A protein surface that mixes charged side chains with small nonpolar ones poses two problems at once: a binder must cover the nonpolar patches closely, and it must offer partners to the polar groups that it shields from water. Such a site, largely helical, was the target here, on a bacterial antibiotic biosynthesis monooxygenase. The binder was an antibody Fv. All structures were computed, and all effects on binding were inferred from those models rather than measured.

Target sequence: MAEVNRLDWHIAPLRADRWLDLWEPAAAKMPAYGAKSWSLTRGVDDPLAFQQTSVWEQRSDFERYWFSEEIGAARTAIIDLYDKPLLPTWHTLLVAE

Starting binder: VH: EVQLVQSGAEVKKPGASVKVSCKASGYFLTSYRLYWVRQAPGQGLEWIGEISFFEAETNFNEKFKSRATLTVDTSTSTAYLELSSLRSEDTAVYYCARRKLIQYWGQGTLVTVSS VL: DIQMTQSPSSLSASVGDRVTITCKASQNVLFFFAWFQQKPGKAPKGLIYSTDVLQSGVPSRFSGSGSGTDFTLTISSLQPEDFATYYCQQYFNIPNTFGQGTKVEIK

Computed backbone of the complex, before any changes:
């Protein structure tokens, strides 16, 4: 059963371009860890808000991605760029087209 | 679709300035940075600098910082590189590029500096 | 500035050959590393970013590997359309910097 991971990022003012430079390439590695699909969207009403979603067969594959040495390094590089707590949530995929 | 269309070739004398345009279409400018790269004849690629449309910030290769100006006009979706005090070694093709998941490059603008 | 040094500067290979190009960064760039292809008279085209992530539309014969300071582009079975110059790039730090290029000639 496919499950969806969701991360809601909020980036500090004047930091979004740097955050994207580092994080978009890191998010793009998710398929190598088993992600079936992923997306990163930027808020139109709040351009500092970003929503990351990704679809996984196993939550443990996301955890392996998230806590891998290479992604850990990227997460360290961006730690001061976002300004709200980052709390991942999980959802059952009901429909996607 | 995303397109970056640059202005036409230019011939300049030493000491003059050149302003190359890069018109973006098919997306919102605030979604990414635009950067400029040049390539002298028979040479490799040289990063000049970048501009953030959202935050209006610029970053430059130190080599160009005193002579290069990057600007944007959001109303026309156009970015500009201006290079002043031209020398013959500035003869190159100048590219604009967008860094995203799928990279888009302008077609290039040849700038020839000769007496 | 982070210096990017490619090896070799040029190579000749036959269609079907496996081609390997290396790039060394003077400082750790983690995985913030890309490969580009440029054919004569054309703008550069992105092949790989994040060290090993293939850009959409790029044939699977291209692959990237490495980390930190040592990176490799591999073409598993060279095709006639792969005649081009290849550039590496780091984008961890400003200024982003490119290698000097590797010209691949097909014979």
């Amino acid at each position: 059963m496919a499950e969806v991971n969701r991360l809601d990022w909020h980036i500090a003012p004047l930091r979004a371009d740097r955050w994207l430079d580092l994080w978009e390439p890191a998010a793009a590695k998710m398929p190598a860890y088993g992600a079936k699909s992923w997306s990163l969207t930027r808020g139109v009403d709040d351009p500092l808000a970003f929503q990351q979603t990704s679809v996984w067969e196993q939550r443990s594959d996301f955890e392996r991605y998230w806590f891998s040495e290479e992604i850990g390094a990227a997460r360290t590089a961006i730690i001061d760029l976002y300004d709200k707590p980052l709390l991942p949530t999980w959802h059952t995929l009901l429909v996607a087209e | 679709e995303v397109q970056l269309v640059q202005s036409g070739a230019e011939v300049k004398k030493p000491g003059a300035s050149v302003k190359v345009s890069c018109k973006a279409s098919g997306y919102f400018l605030t979604s990414y940075r635009l950067y400029w790269v040049r390539q002298a004849p028979g040479q490799g690629l040289e990063w000049i600098g970048e501009i953030s449309f959202f935050e209006a910030e610029t970053n430059f290769n130190e080599k160009f910082k005193s002579r290069a100006t990057l600007t944007v006009d959001t109303s026309t979706s156009t970015a500009y590189l201006e290079l002043s005090s031209l020398r013959s070694e500035d003869t190159a093709v100048y590219y604009c590029a967008r860094r995203k998941l799928i990279q888009y490059w302008g077609q290039g603008t040849l700038v020839t500096v000769s007496s | 500035d982070i210096q990017m040094t490619q090896s070799p500067s040029s190579l000749s290979a036959s269609v079907g050959d496996r081609v390997t190009i290396t790039c060394k960064a003077s400082q750790n760039v983690l995985f913030f590393f890309a490969w580009f292809q440029q054919k004569p008279g054309k703008a550069p085209k992105g092949l790989i970013y994040s060290t090993d992530v293939l850009q959409s539309g790029v044939p699977s014969r291209f692959s990237g590997s490495g980390s930190g300071t040592d990176f490799t582009l591999t073409i598993s079975s060279l095709q006639p359309e792969d005649f081009a110059t290849y550039y590496c790039q780091q984008y961890f730090n400003i200024p982003n910097t490119f290698g000097q290029g590797t010209k691949v000639e097909i014979k």

Residues are numbered sequentially along each chain, without an antibody numbering scheme. At the start, the heavy chain faced the target's acidic Asp17, Asp21 and Glu24, while the light chain covered the region around target Leu22, Pro25 and Lys29. Each design carried one mutation in the template, meaning the best binder up to that point.

The design carrying light Ser50 to Trp was predicted to fall far short of the template. In CDR-L2, the serine had hydrogen-bonded to the backbone of target Pro25 and lain against Pro25 and Lys29. The mutant could not be placed reliably on the target, which suggested that an indole was too large for so close an approach.

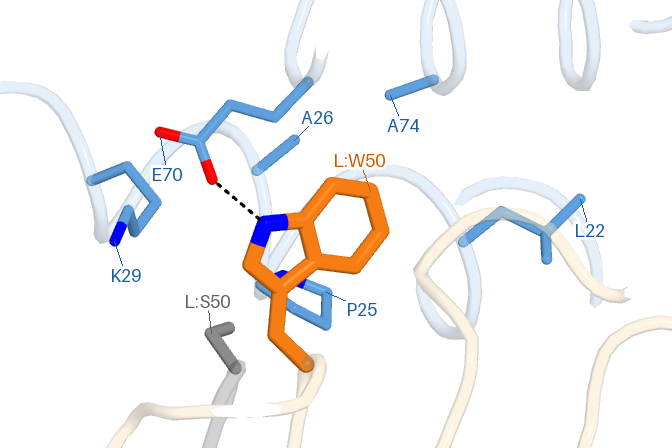
Light Ser50 to Trp near target Pro25, Ala26 and Lys29, with the old side chain gray, the new one orange and target residues blue. Only one of the repeated predictions is pictured each time, with dashes for its possible hydrogen bonds; the description keeps to bonds found in a majority of the models.

Following heavy Ser52 to Arg, the target was expected to be bound less well. This CDR-H2 residue exchanged a hydrogen bond to target Asp17 for a salt bridge, but also brought positive charge close to target Arg42. Although light Asn93 gained a hydrogen bond to target Arg18, heavy Phe54 lost contact with target Pro47, and heavy Glu55 with target Leu14. Repulsion and disturbed packing may have outweighed the gains.

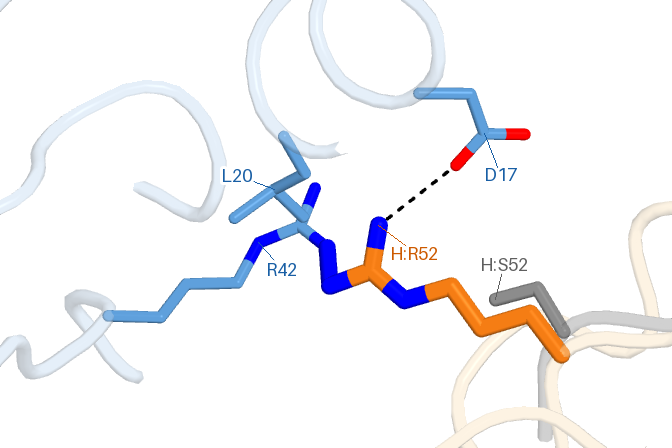
Heavy Ser52 to Arg near target Asp17, Leu20 and Arg42, with the old binder laid onto the new pose.

For light Phe92 to Ala, predicted binding dropped sharply. The CDR-L3 phenylalanine had rested on target Leu22 while its backbone hydrogen-bonded to target Arg18. Alanine gave no dependable model of the complex, perhaps because a methyl group left too much space unfilled.

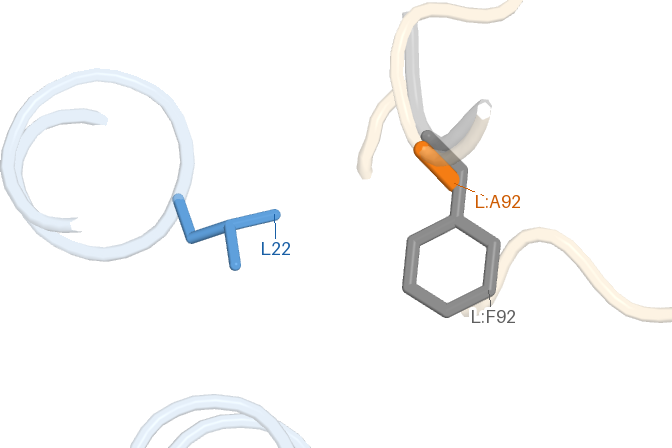
Light Phe92 to Ala beside target Leu22.

When light Val53 was changed to Gln, computed binding fell steeply. This CDR-L2 valine had only grazed target Ala28 and Lys29, yet the mutant had no well-defined binding mode. Such faint contacts did not explain the size of the loss.

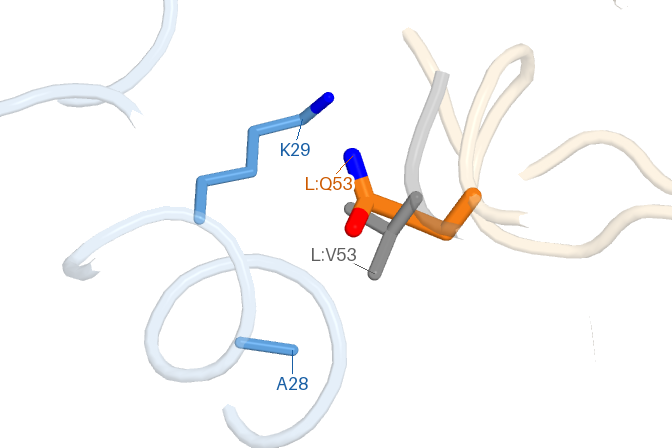
Light Val53 to Gln beside target Ala28 and Lys29.

With heavy Arg99 to Ser, the design was predicted to bind about as well as the template. The CDR-H3 salt bridge to target Asp21 disappeared, serine made no lasting contact, and heavy Leu101 left target Trp38. Heavy Arg33 also paired with Asp21 in the template, which may have made a second arginine dispensable.

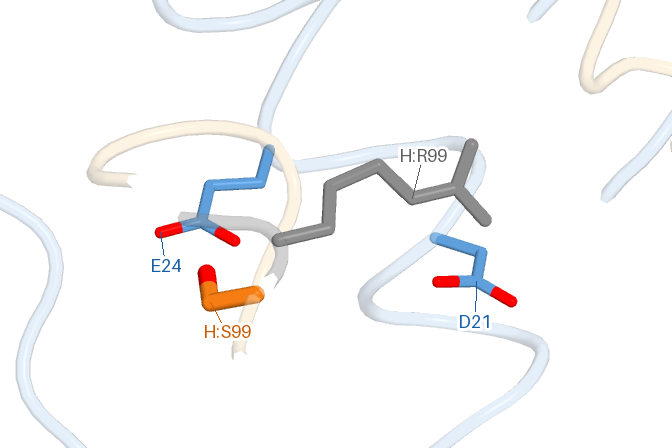
Heavy Arg99 to Ser near target Asp21 and Glu24.

In the heavy Phe54 to Leu variant, the modelled interaction was preserved. The CDR-H2 ring had lain on target Pro47, whereas leucine merely brushed Pro47 and Arg42. Aromatic packing here apparently contributed little.

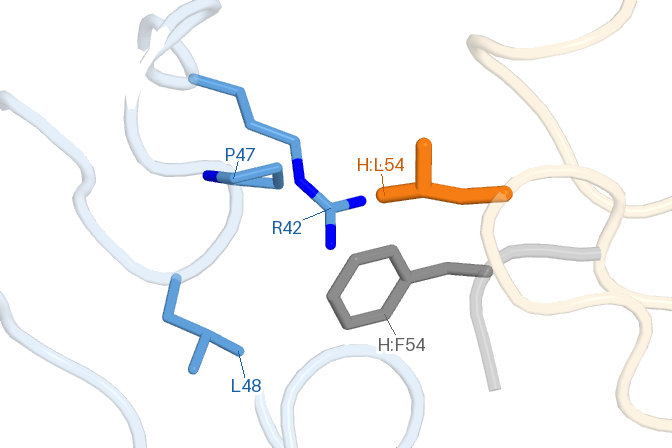
Heavy Phe54 to Leu near target Arg42, Pro47 and Leu48.

The design carrying heavy Arg33 to Tyr underperformed the template in predicted binding. In CDR-H1, arginine had packed against target Asp17 and formed a salt bridge with Asp21. Tyrosine touched both but paired with neither. A bulky neutral ring may have shielded these carboxylates from water without compensating their charge.

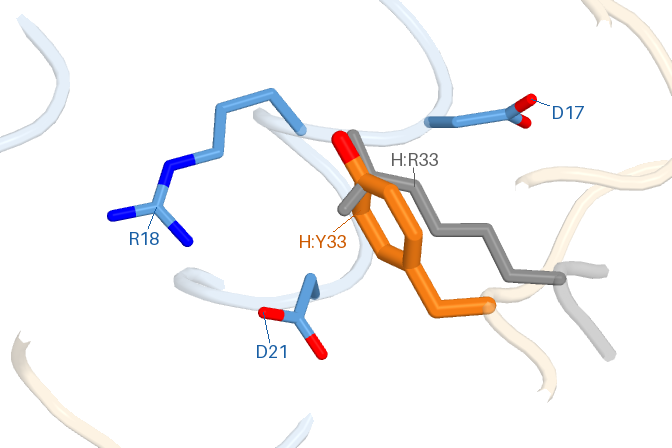
Heavy Arg33 to Tyr near target Asp17, Arg18 and Asp21.

Following heavy Leu101 to Gly, the target was expected to be bound about as well as before. The CDR-H3 leucine had reached target Ala28 and Trp38, and glycine kept neither contact. That packing seemed to add little in this template.

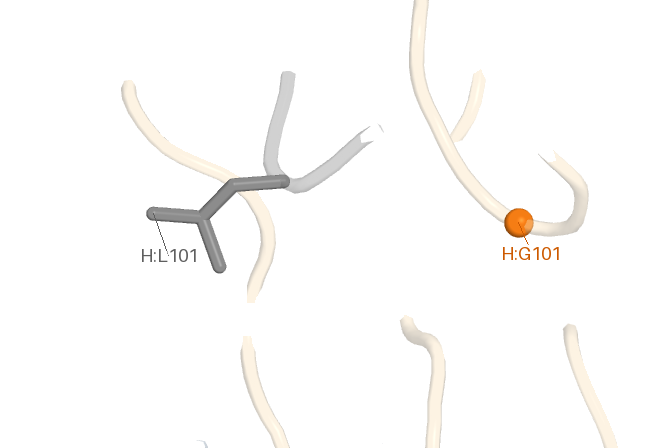
Heavy Leu101 to Gly, with the old binder laid onto the new pose and no target residue close enough to be drawn.

For heavy Ser31 to Asp, predicted binding stayed put. The CDR-H1 serine had only skimmed target Leu20 and Arg42. Aspartate might in principle have paired with that arginine, but it formed no persistent contact.

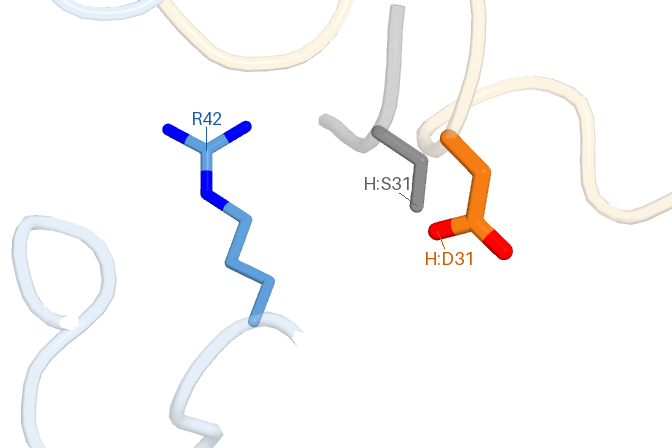
Heavy Ser31 to Asp near target Arg42.

When heavy Ser52 was changed to His, computed binding held level. Histidine kept the hydrogen bond to target Asp17 and also packed against it. Heavy Glu55 again lost its contacts with target Leu14, so that loss alone was unlikely to explain the arginine result. A mostly neutral donor seemed to suit the space near target Arg42 better than a long cation.

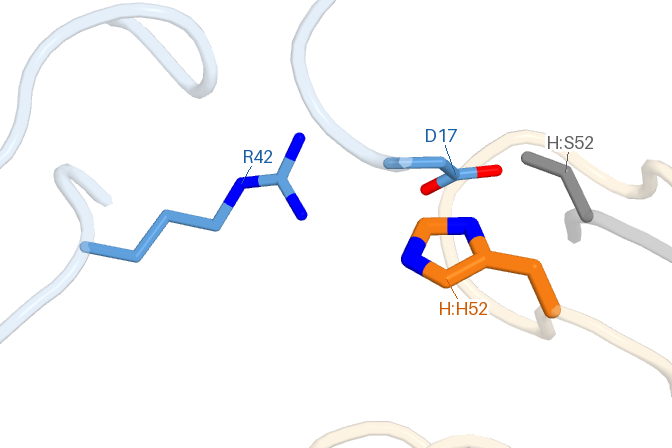
Heavy Ser52 to His near target Asp17 and Arg42.

With light Phe31 to Trp, the design was predicted to rank far below the template. This CDR-L1 phenylalanine had nestled between two helical stretches of the target, touching Pro25, Ala26 and Lys29 on one and Glu70, Ile71 and Ala74 on the other. Tryptophan yielded no trustworthy pose. The recess probably fitted a single ring too snugly to admit a fused pair.

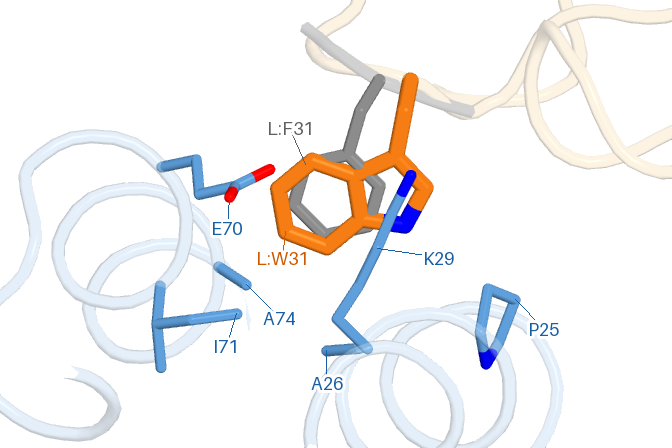
Light Phe31 to Trp among target Pro25, Ala26, Lys29, Glu70, Ile71 and Ala74.

In the light Ser50 to Arg variant, the modelled interaction was greatly weakened. As with tryptophan, replacing the serine that had bonded to the backbone of target Pro25 left the binder's position uncertain. Nearby target Lys29 could have repelled arginine, but excess size and loss of the hydroxyl were explanations common to both mutations.

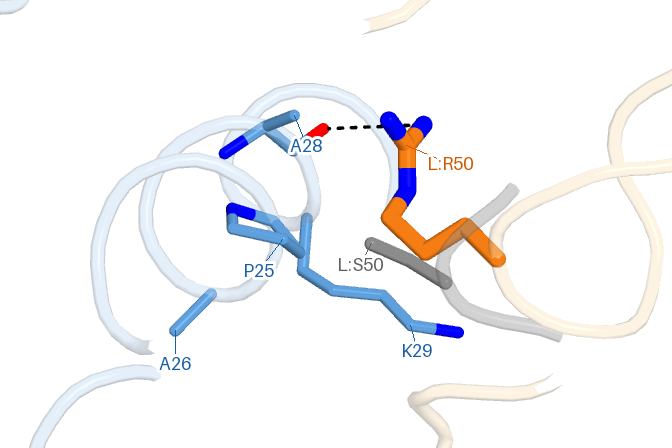
Light Ser50 to Arg near target Pro25, Ala26, Ala28 and Lys29.

The design carrying light Tyr91 to Val was predicted to outperform the template by a wide margin. The CDR-L3 tyrosine had packed on target Pro25, whereas valine had no regular contact with the target. Heavy Leu101 moved from target Trp38 onto Pro25, light Ser50 ceased to pack on Pro25, and light Asn93 gained a hydrogen bond to target Arg18. Removing the ring may have let the surrounding loops settle more favorably. This design became the template.

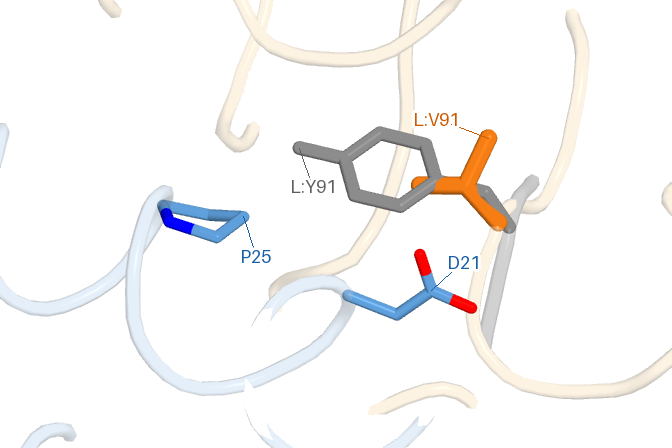
Light Tyr91 to Val near target Asp21 and Pro25.

Following heavy Arg33 to Pro, the target was expected to be bound as well as by the new template. Proline gave up the salt bridge to target Asp21 and scarcely reached Asp17. Although the template had changed, this suggested that the earlier tyrosine had suffered more from its bulk than from the missing charge. Arginine was retained.

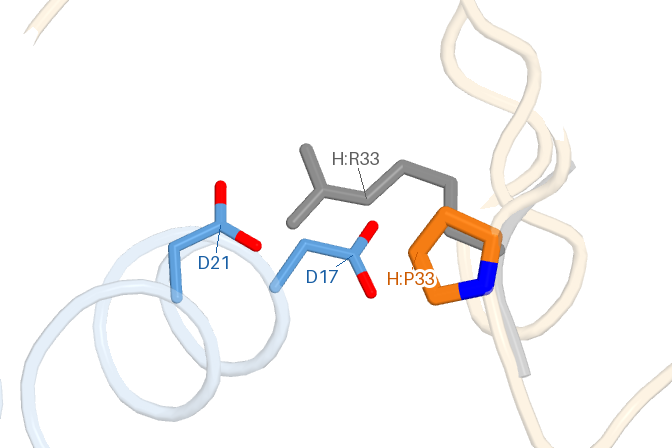
Heavy Arg33 to Pro near target Asp17 and Asp21.

For light Phe32 to Tyr, predicted binding went up. The CDR-L1 ring still packed on target Leu22 and Pro25, and the tyrosine added a hydrogen bond to the Leu22 backbone. A hydroxyl group evidently supplied a polar partner at no cost to the existing fit. The mutation joined light Val91 in the template.

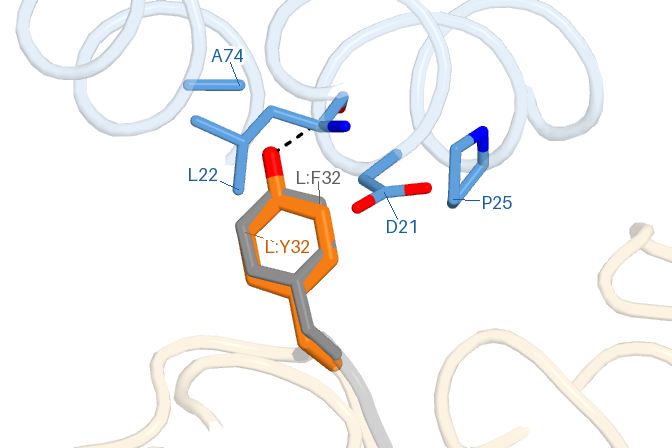
Light Phe32 to Tyr near target Asp21, Leu22, Pro25 and Ala74.

When heavy Arg99 was changed to Lys, computed binding improved. The salt bridge to target Asp21 remained, and heavy Glu55 gained packing and a hydrogen bond to the backbone of target Asp17. Since serine had earlier matched arginine, charge alone was an unlikely explanation. The slimmer lysine may have kept the ion pair while letting the heavy chain sit more closely. It too was carried forward.

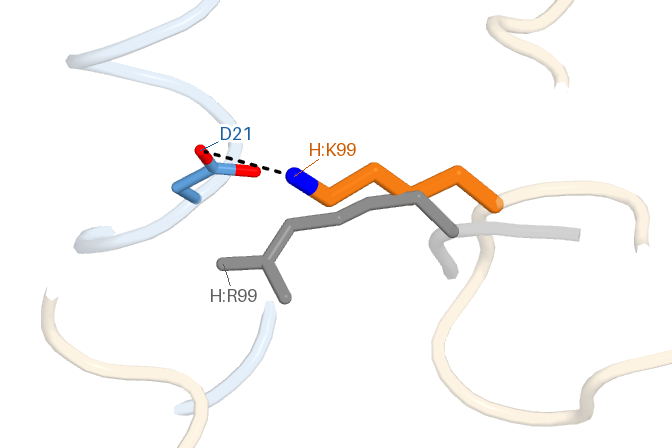
Heavy Arg99 to Lys beside target Asp21.

With light Phe92 to Leu, the design was predicted to rank alongside the template. Leucine kept the backbone hydrogen bond to target Arg18 but not the packing on Leu22. Light Ser50 regained its packing on target Pro25, while heavy Glu55 lost its bond to the target Asp17 backbone. Set against alanine in the earlier template, this suggested a need for nonpolar bulk rather than for a ring. Phenylalanine stayed.

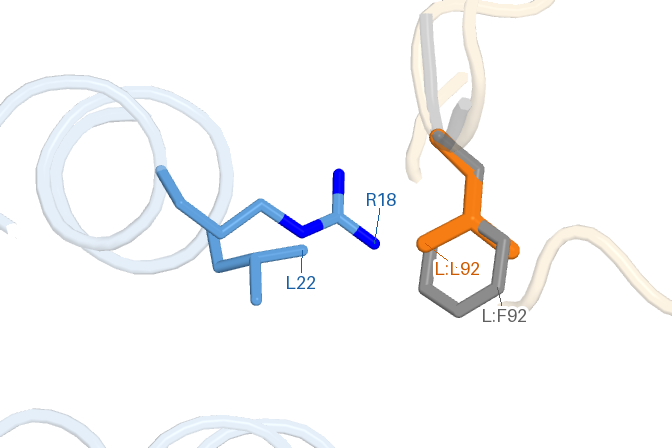
Light Phe92 to Leu near target Arg18 and Leu22.

The best design overall therefore combined light Tyr91 to Val, light Phe32 to Tyr and heavy Arg99 to Lys. It had a confidently modelled interface and was predicted to bind far better than the starting antibody.

Final binder: VH: EVQLVQSGAEVKKPGASVKVSCKASGYFLTSYRLYWVRQAPGQGLEWIGEISFFEAETNFNEKFKSRATLTVDTSTSTAYLELSSLRSEDTAVYYCARKKLIQYWGQGTLVTVSS VL: DIQMTQSPSSLSASVGDRVTITCKASQNVLFYFAWFQQKPGKAPKGLIYSTDVLQSGVPSRFSGSGSGTDFTLTISSLQPEDFATYYCQQVFNIPNTFGQGTKVEIK

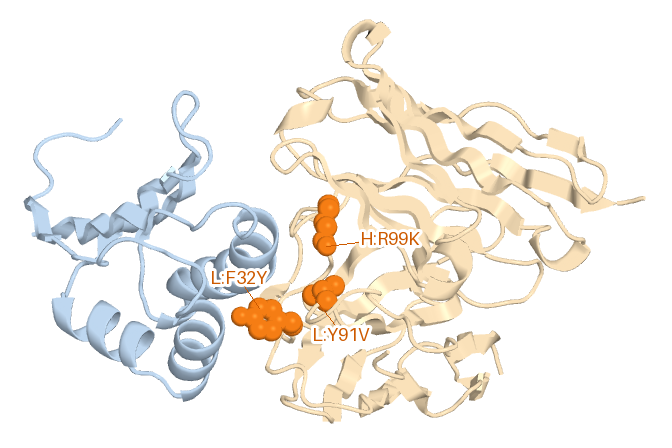
The whole final complex, with the target pale blue, the binder pale orange and the side chains that differ from the start as orange spheres.

For this target, the predictions favored above all a close light-chain fit around target Leu22, Pro25 and Lys29. That meant phenylalanine at light 31 in the recess between helices, tyrosine at light 32 to reach the target backbone, a small serine at light 50, and a sizeable nonpolar residue at light 92. They preferred compact valine to tyrosine at light 91, and to glutamine at light 53. Across the acidic patch, they favored lysine at heavy 99 opposite target Asp21 and a neutral hydrogen-bond donor at heavy 52 opposite target Asp17. Salt bridges from heavy Lys100 to target Glu24 and from light Asp52 to target Lys29 were also present, though untested, while heavy 31, 54 and 101 tolerated the replacements tried. The changes to avoid, by these predictions, were enlarging light 31 or 50, cutting light 92 down to alanine, placing tyrosine at heavy 33 against the carboxylates, and bringing arginine at heavy 52 close to target Arg42.